Designing a minibinder against a cyanobacterial SRPBCC family protein

The starting design is a 72-residue, three-helix binder for an SRPBCC family protein from Cyanophyceae. All structures and binding outcomes here are computed, not measured.

Target: MEIFSIEKTLLINAPTNEVFDALTNSNKIVQYYPLEEVISDWQVDSEIICKGNVDGNSFSDYGKIDVLLPNEKFQYTYWSTNHGTERTSQNYVTICYSLSEQDNGTTLTLEQKNIQSEPIYLQMLQVWDFLLSNLKNFVEKNRSSTV

Starting binder: QKLSYKEQLEFALAFTRFLEKFLSGKVDVKEVEKMIKYFKKKFDPNYKIFMLRILYFMLKQLKKKEKKKKKQ

Predicted structure:
């Protein structure tokens, strides 16, 4: 079985602490990602549960925080009902956000590893562009409103 | 019903091309609504739910953008 991984890099015109907060704040995540609820204690080894409802159909995504380094790195395992797989440890992907300070902002690197389906891999290549664009717009918009 | 591998690949490619068009600013509300209607007809609830999550979020963004333009 072939295993796929994705890496995306973008510049966000905001400090690393603001980007990190947007990634690790349940009330902010639901504003830029297609989720209704994010439940976590936000500590290493804490579970992350993402829930929502679309068109009368409920969904749940599950994960566990592996790395939580303030303003630097957030890594978690992730499984979604939309993967069409059983919810077992070998079917979880790993998602990692790495932040690097720049003169006028933050370089964010997104990695998703252990993708076991070519159709999902191809889909997620563009889905990540969409999701990261939403994150970027959210963080930059909030910064502009304080000026 | 679960989608065959070929069907999954076809939907993934169609969806990724639509996303690319959206990110280029070339998709309007009517086009998103048409795509939602298309995916509602599919019988794989896991695959359908994911696509609809993205499409409804796009729709929300486009409608929000239209309201902002009208106030200007």
């Amino acid at each position: 079985m072939e295993i796929f991984s994705i890496e995306k890099t973008l510049l966000i015109n905001a400090p690393t602490n603001e980007v990190f907060d947007a990634l690790t704040n349940s009330n902010k995540i639901v504003q830029y990602y297609p989720l209704e609820e994010v439940i976590s204690d936000w500590q290493v080894d804490s579970e992350i549960i993402c829930k929502g409802n679309v068109d009368g159909n409920s969904f749940s995504d599950y994960g566990k925080i592996d790395v939580l380094l303030p303003n630097e790195k957030f890594q978690y395992t992730y499984w979604s009902t939309n993967h069409g797989t059983e919810r077992t440890s070998q079917n979880y992907v790993t998602i990692c956000y790495s932040l690097s300070e720049q003169d006028n902002g933050t370089t964010l690197t997104l990695e998703q590893k252990n993708i076991q389906s070519e159709p999902i891999y191809l889909q997620m290549l563009q889905v990540w562009d969409f999701l990261l664009s939403n994150l970027k717009n959210f963080v930059e918009k909030n910064r502009s409103s304080t000026v | 019903q679960k989608l065959s591998y070929k069907e999954q690949l076809e939907f993934a490619l169609a969806f990724t091309r639509f996303l690319e068009k959206f990110l280029s600013g070339k998709v309007d509300v009517k086009e998103v609504e048409k795509m939602i209607k298309y995916f509602k007809k599919k019988f794989d609830p896991n695959y359908k739910i994911f696509m609809l999550r993205i499409l409804y979020f796009m729709l929300k963004q486009l409608k929000k953008k239209e309201k902002k333009k009208k106030k200007q």

Binder helix 1 lies along the target helix running from E118 past F130. Helix 3 meets that same helix and reaches across to the target's P34 loop and the strands bearing V54, F59 and D61. Helix 2 adds a salt bridge from K40 to target D55. Substitutions are always in the binder, and each mutant is compared with the parent sequence, meaning the best design so far.

1. Q: If L9->D + M58->G were adopted, would they be worth keeping? A: No, predicted binding declines sharply. In helix 1, L9 rests on target P119, whereas aspartate finds no stable partner, and nearby Y5 and Q8 also let go. In helix 3, glycine gives up most of methionine's contact with target F130. Both changes remove nonpolar surface, and either could be responsible.

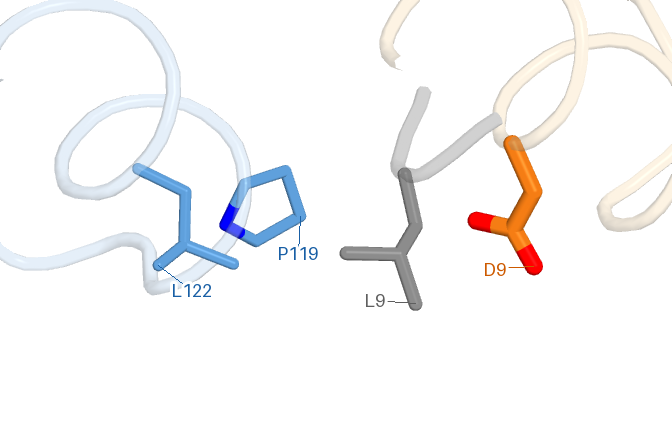
L9->D near target P119 and L122, with the old side chain gray, the new one orange and target residues blue. Only one of the repeated predictions is pictured each time, with dashes for its possible hydrogen bonds; only those that persist from model to model count as bonds in the text.

2. Q: Would F22->W + I49->N + R53->S make binding worse or better? A: Neither, by prediction, so the parent sequence stays. Tryptophan keeps helix 1 against target F130. In helix 3, N49 only grazes target V54 and F59, while S53 retains F59 but loses arginine's salt bridge to D61 and hydrogen bond to the P34 backbone. Binder I54 gains target V127, but the contacts do not explain why the losses cost so little.

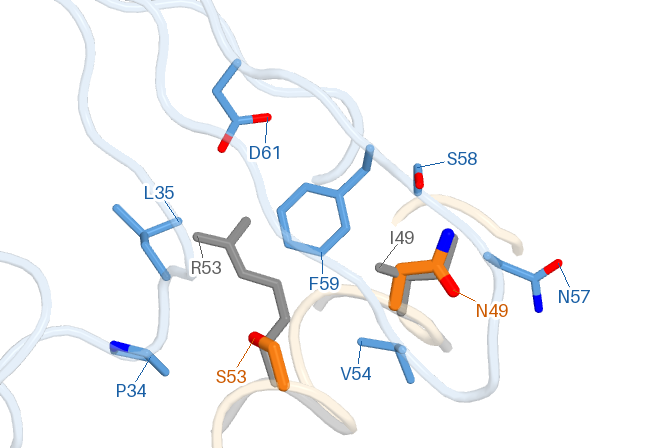
R53->S + I49->N beside target P34, V54, F59 and D61.

3. Q: Is L19->N + I49->K + F57->L an upgrade over the parent sequence? A: Yes, it is a predicted upgrade, and all three substitutions are carried forward. In helix 1, N19 trades leucine's nonpolar contacts for hydrogen bonds to the side chain and backbone of target Q126, a natural partner for an amide. K49 moves off the target's strands onto N82. The smaller L57 releases target Y32 but keeps Y33, P34 and F130. The gain cannot be assigned to any one change.

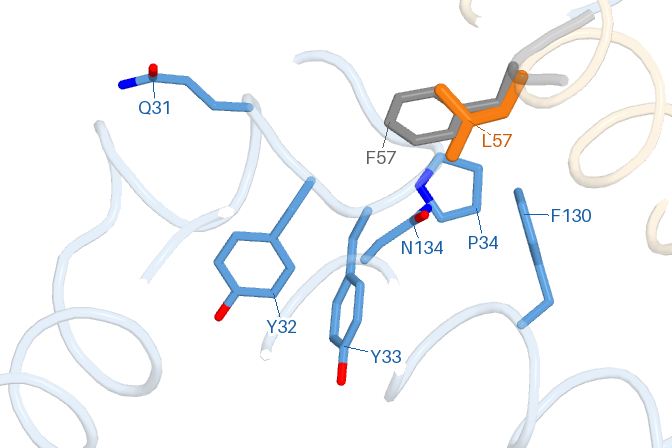
F57->L among target Y32, Y33, P34 and F130.

4. Q: What is the impact of I54->T + Y56->D? A: Predicted binding strength decreases greatly. Both sit in helix 3. I54 lies against target V127 and F130, and the smaller, polar threonine keeps only F130. Y56 covers target V54 and hydrogen-bonds to D55; aspartate does neither and may be repelled by D55.

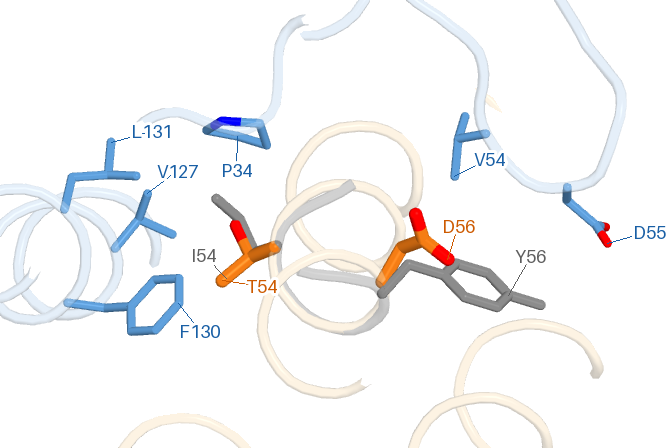
I54->T + Y56->D near target V54, D55, V127 and F130.

5. Q: Would L57->I + M58->A be worth keeping? A: No, modelled binding declines steeply. Isoleucine, branched nearer the backbone, loses target P34, and alanine scarcely reaches F130. Binder N19 also parts from target Q126. As in mutant 1, shortening M58 accompanies a large drop, suggesting that its reach matters, though it never changes alone.

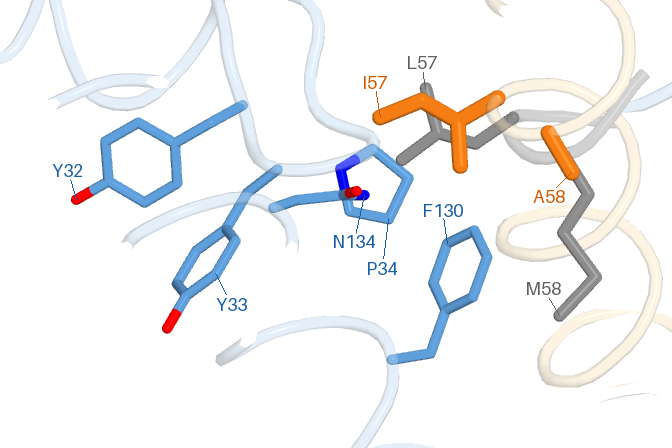
L57->I + M58->A near target Y33, P34 and F130.

6. Q: Would Y5->I + F50->H + I54->L make this binder worse or better? A: Much worse, by prediction. In the parent sequence, Y5 hydrogen-bonds to target E118, while F50 and I54 cover a nonpolar patch formed by M124, V127 and F130. Isoleucine lacks the hydroxyl, histidine is more polar and leucine differs in shape. The mutant has no reliable modelled placement, so its new contacts cannot be read.

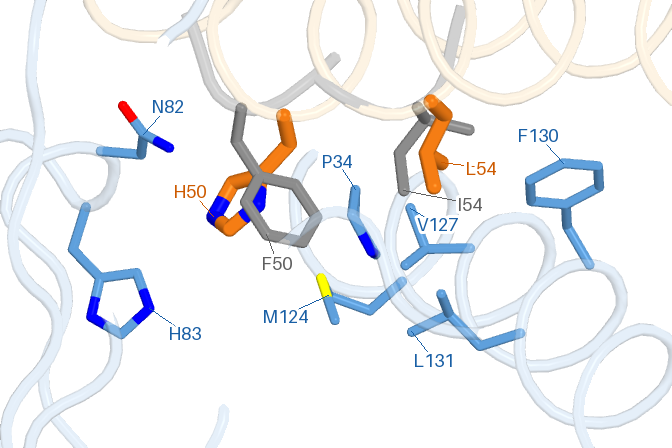
I54->L + F50->H near target M124, V127 and F130.

7. Q: Is F22->V + Y47->N + R53->E an upgrade? A: No, it is a large predicted downgrade, and the binder's position becomes uncertain. The parent sequence has F22 on target F130, loop residue Y47 hydrogen-bonded to Q123, and R53 paired with D61. Both rings are removed, and glutamate would put a negative charge near D61. Repulsion is plausible but is not tested separately.

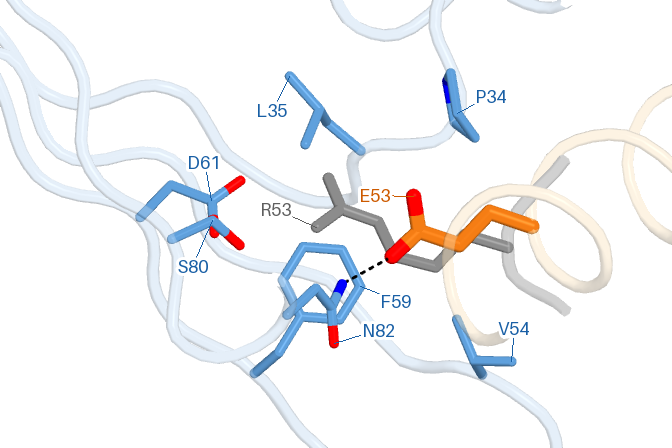
R53->E near target P34, F59, D61 and N82.

8. Q: How does F15->V + L23->F + K40->R affect binding strength? A: The predicted strength falls a long way. In helix 1, the shorter V15 loses target V127, while F23 leaves D129 and extends to S133 and N134. R40 preserves the salt bridge to target D55. Binder Y5 detaches from target E118 and P119, suggesting that the altered bulk reseats helix 1.

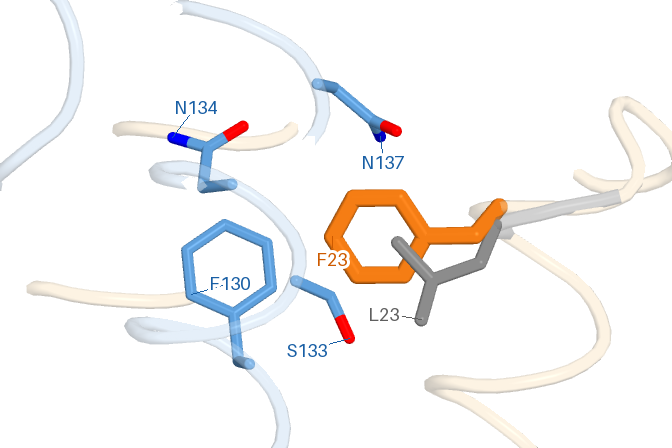
L23->F near target F130, S133 and N134, with the old binder laid onto the new pose.

9. Q: If A12->I + L23->M + Q61->E were adopted, should they stay? A: No, computed binding declines sharply. I12 makes fuller contact than alanine with target P119, L122 and Q123. However, M23 loses target F130, and E61, in helix 3, loses both F130 and the hydrogen bond to N134. Binder N19's hold on target Q126 also loosens. Extra contact at one spot does not guarantee a better fit.

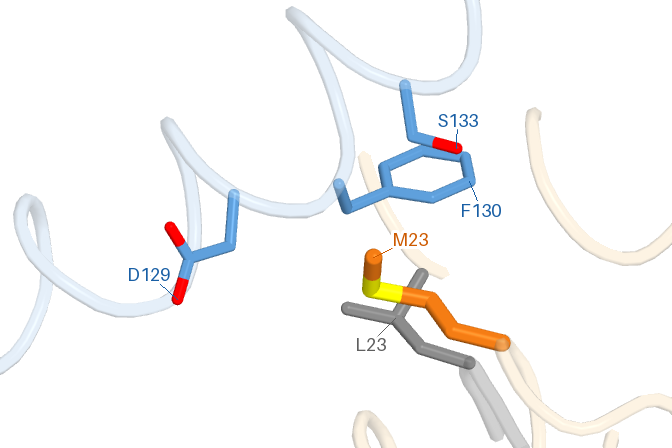
L23->M beside target D129, F130 and S133.

10. Q: Would F15->D + F22->Y make binding worse or better? A: Far worse, in the prediction. Y22 still meets target F130, but D15 abandons the ring's contacts with Q126 and V127. A short, charged side chain suits that partly nonpolar surface poorly. Together with mutant 8, this points to a need for nonpolar bulk at position 15.

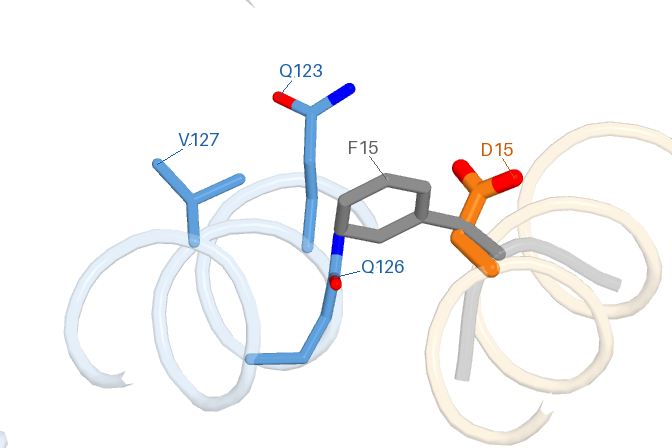
F15->D near target Q123, Q126 and V127.

11. Q: Is F50->L + R53->A + L57->Y an upgrade over the parent sequence? A: No, it is a major predicted downgrade. L50 keeps target M124 and V127, but A53 forfeits arginine's bonds to P34, D61 and N82. Y57 leaves target F130 and hydrogen-bonds to the Q31 backbone. The binder shifts, and N19 loses its hydrogen bonds to target Q126, so the new bond comes with a changed fit.

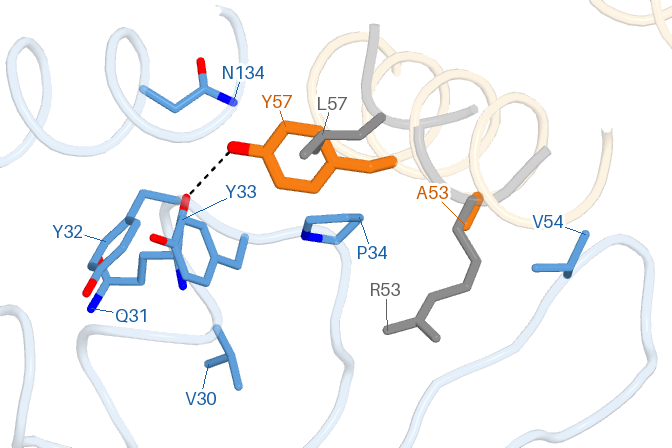
L57->Y + R53->A near target Q31, Y32, Y33, P34 and V54.

12. Q: What is the impact of N46->P + L52->I? A: Predicted binding strength increases, and both substitutions join the parent sequence. N46, in the loop before helix 3, only brushes target N82 and G84. Proline rests on target P119 and makes a backbone hydrogen bond to Q123, while binder L9 and A12 gain contacts nearby. Position 52 hardly meets target V54 either way. A stiffer loop is therefore the likelier explanation, though the proline is not tested alone.

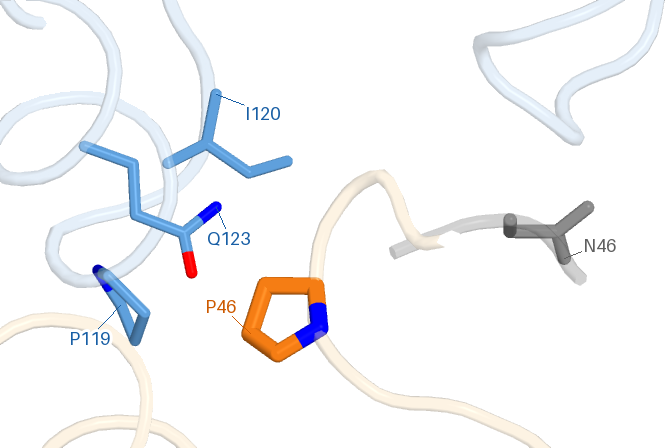
N46->P near target P119, I120 and Q123, with the old binder laid onto the new pose.

13. Q: Would F22->W + F50->M + L57->A be worth keeping? A: No, predicted binding declines. W22 stays on target F130, and A57 still reaches P34 and F130 with less surface. M50 keeps the backbone hydrogen bond to target N82 but loses M124. Since W22 is tolerated in mutant 2, thinner packing along helix 3 is the more likely cause.

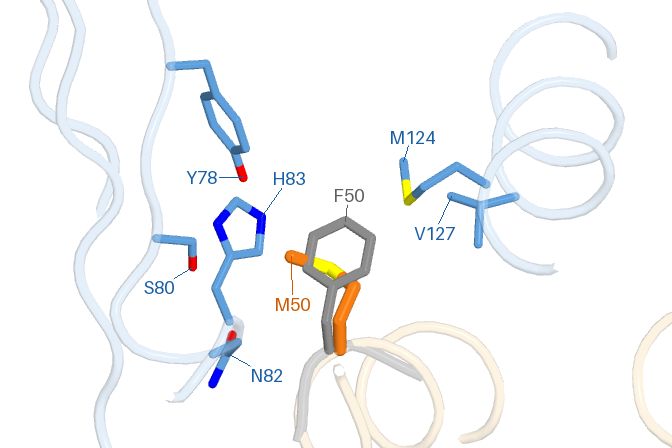
F50->M near target N82, H83, M124 and V127.

14. Q: Would R53->A + I54->L + L57->M make this binder worse or better? A: Much worse, as modelled. A53 keeps only target F59, and L54 loses L131. M57 spreads onto target Y32 and Y33, and binder K49 moves toward V54, N57 and S58. These gains apparently fail to offset the losses, which extend to helix 1's contacts with target E118 and L122.

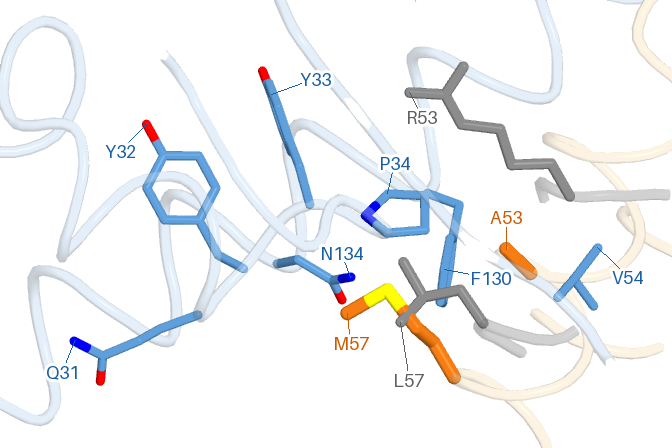
R53->A + L57->M near target Y32, Y33, P34, V54 and F130.

15. Q: Is E20->R + K49->L + R53->I an upgrade? A: No, it is a steep predicted downgrade. Position 20, in helix 1, goes from grazing target Q126 to having no lasting contact, and L49 nearly leaves N82. I53 preserves packing on target P34, V54 and F59 but none of arginine's polar bonds. Those bonds may matter in this parent sequence, although mutant 2 does without them in an earlier one.

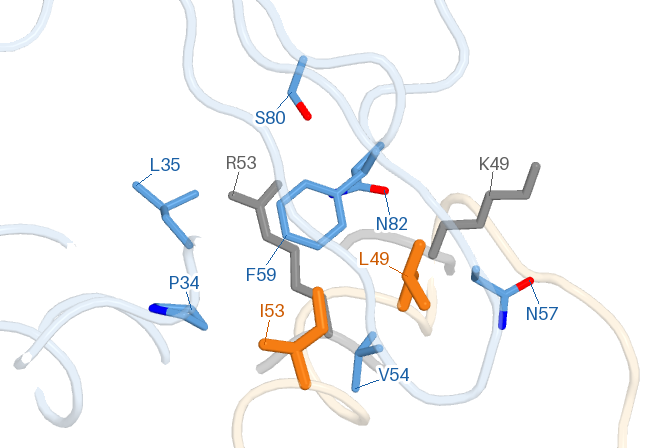
R53->I + K49->L near target P34, V54, F59 and N82.

16. Q: How does L9->F + A12->R affect binding strength? A: It decreases greatly in the prediction. F9 loses leucine's contacts with target E118 and P119, and R12 keeps only L122, giving up P119 and Q123. Binder Y5 also comes away. The larger side chains probably prevent this end of helix 1 from lying close.

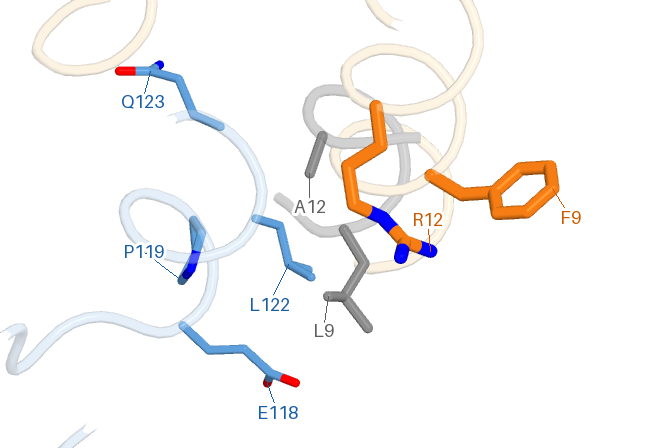
A12->R + L9->F near target E118, P119, L122 and Q123.

17. Q: If Y5->Q + I54->Y were adopted, would they be worth keeping? A: No, predicted binding declines sharply. Glutamine reproduces neither tyrosine's hydrogen bond to target E118 nor its packing on P119. Y54 reaches target P34 but leaves F130, and binder A12 and P46 both slip off target P119. The larger ring may be displacing the binder, though the loss of Y5 could also be responsible.

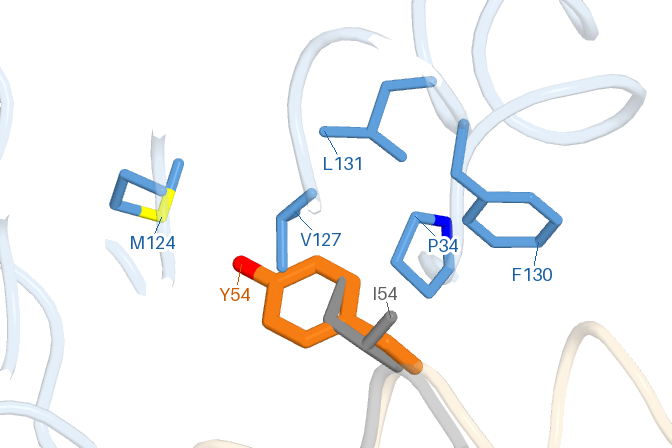
I54->Y among target P34, V127, F130 and L131.

The best design overall is mutant 12, which carries L19->N + N46->P + I49->K + L52->I + F57->L. It is predicted to bind far better than the start, and its interface is modelled with confidence.

Final binder: QKLSYKEQLEFALAFTRFNEKFLSGKVDVKEVEKMIKYFKKKFDPPYKKFMIRILYLMLKQLKKKEKKKKKQ

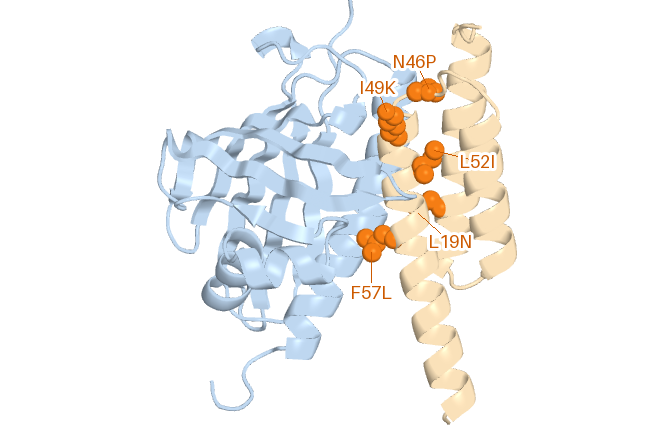
The final complex, with the target pale blue, the binder pale orange and side chains that differ from the start as orange spheres.

What does this target want from a binder? Because substitutions come in groups, preferences at single positions are inferences. The predictions favor nonpolar cover over target M124, V127, F130 and L131, supplied by binder F15, F22, L23, F50, I54, L57 and M58. Shape appears to matter as well, with isoleucine preferred at 54, leucine at 57 and a long side chain at 58. Around target E118 and P119, they favor a close fit from binder Y5, L9, a small residue at 12 and proline at 46.

They also favor matched polar partners: binder N19 with target Q126, K49 with N82, Q61 with N134, and K40 and Y56 with D55. Arginine is the safest choice at 53, opposite target D61, although one mutant with serine there holds level. The changes to avoid are acidic residues at 9, 15, 53, 56 or 61, extra bulk at 9 or 12, and shortening of the side chains that cover the nonpolar patch.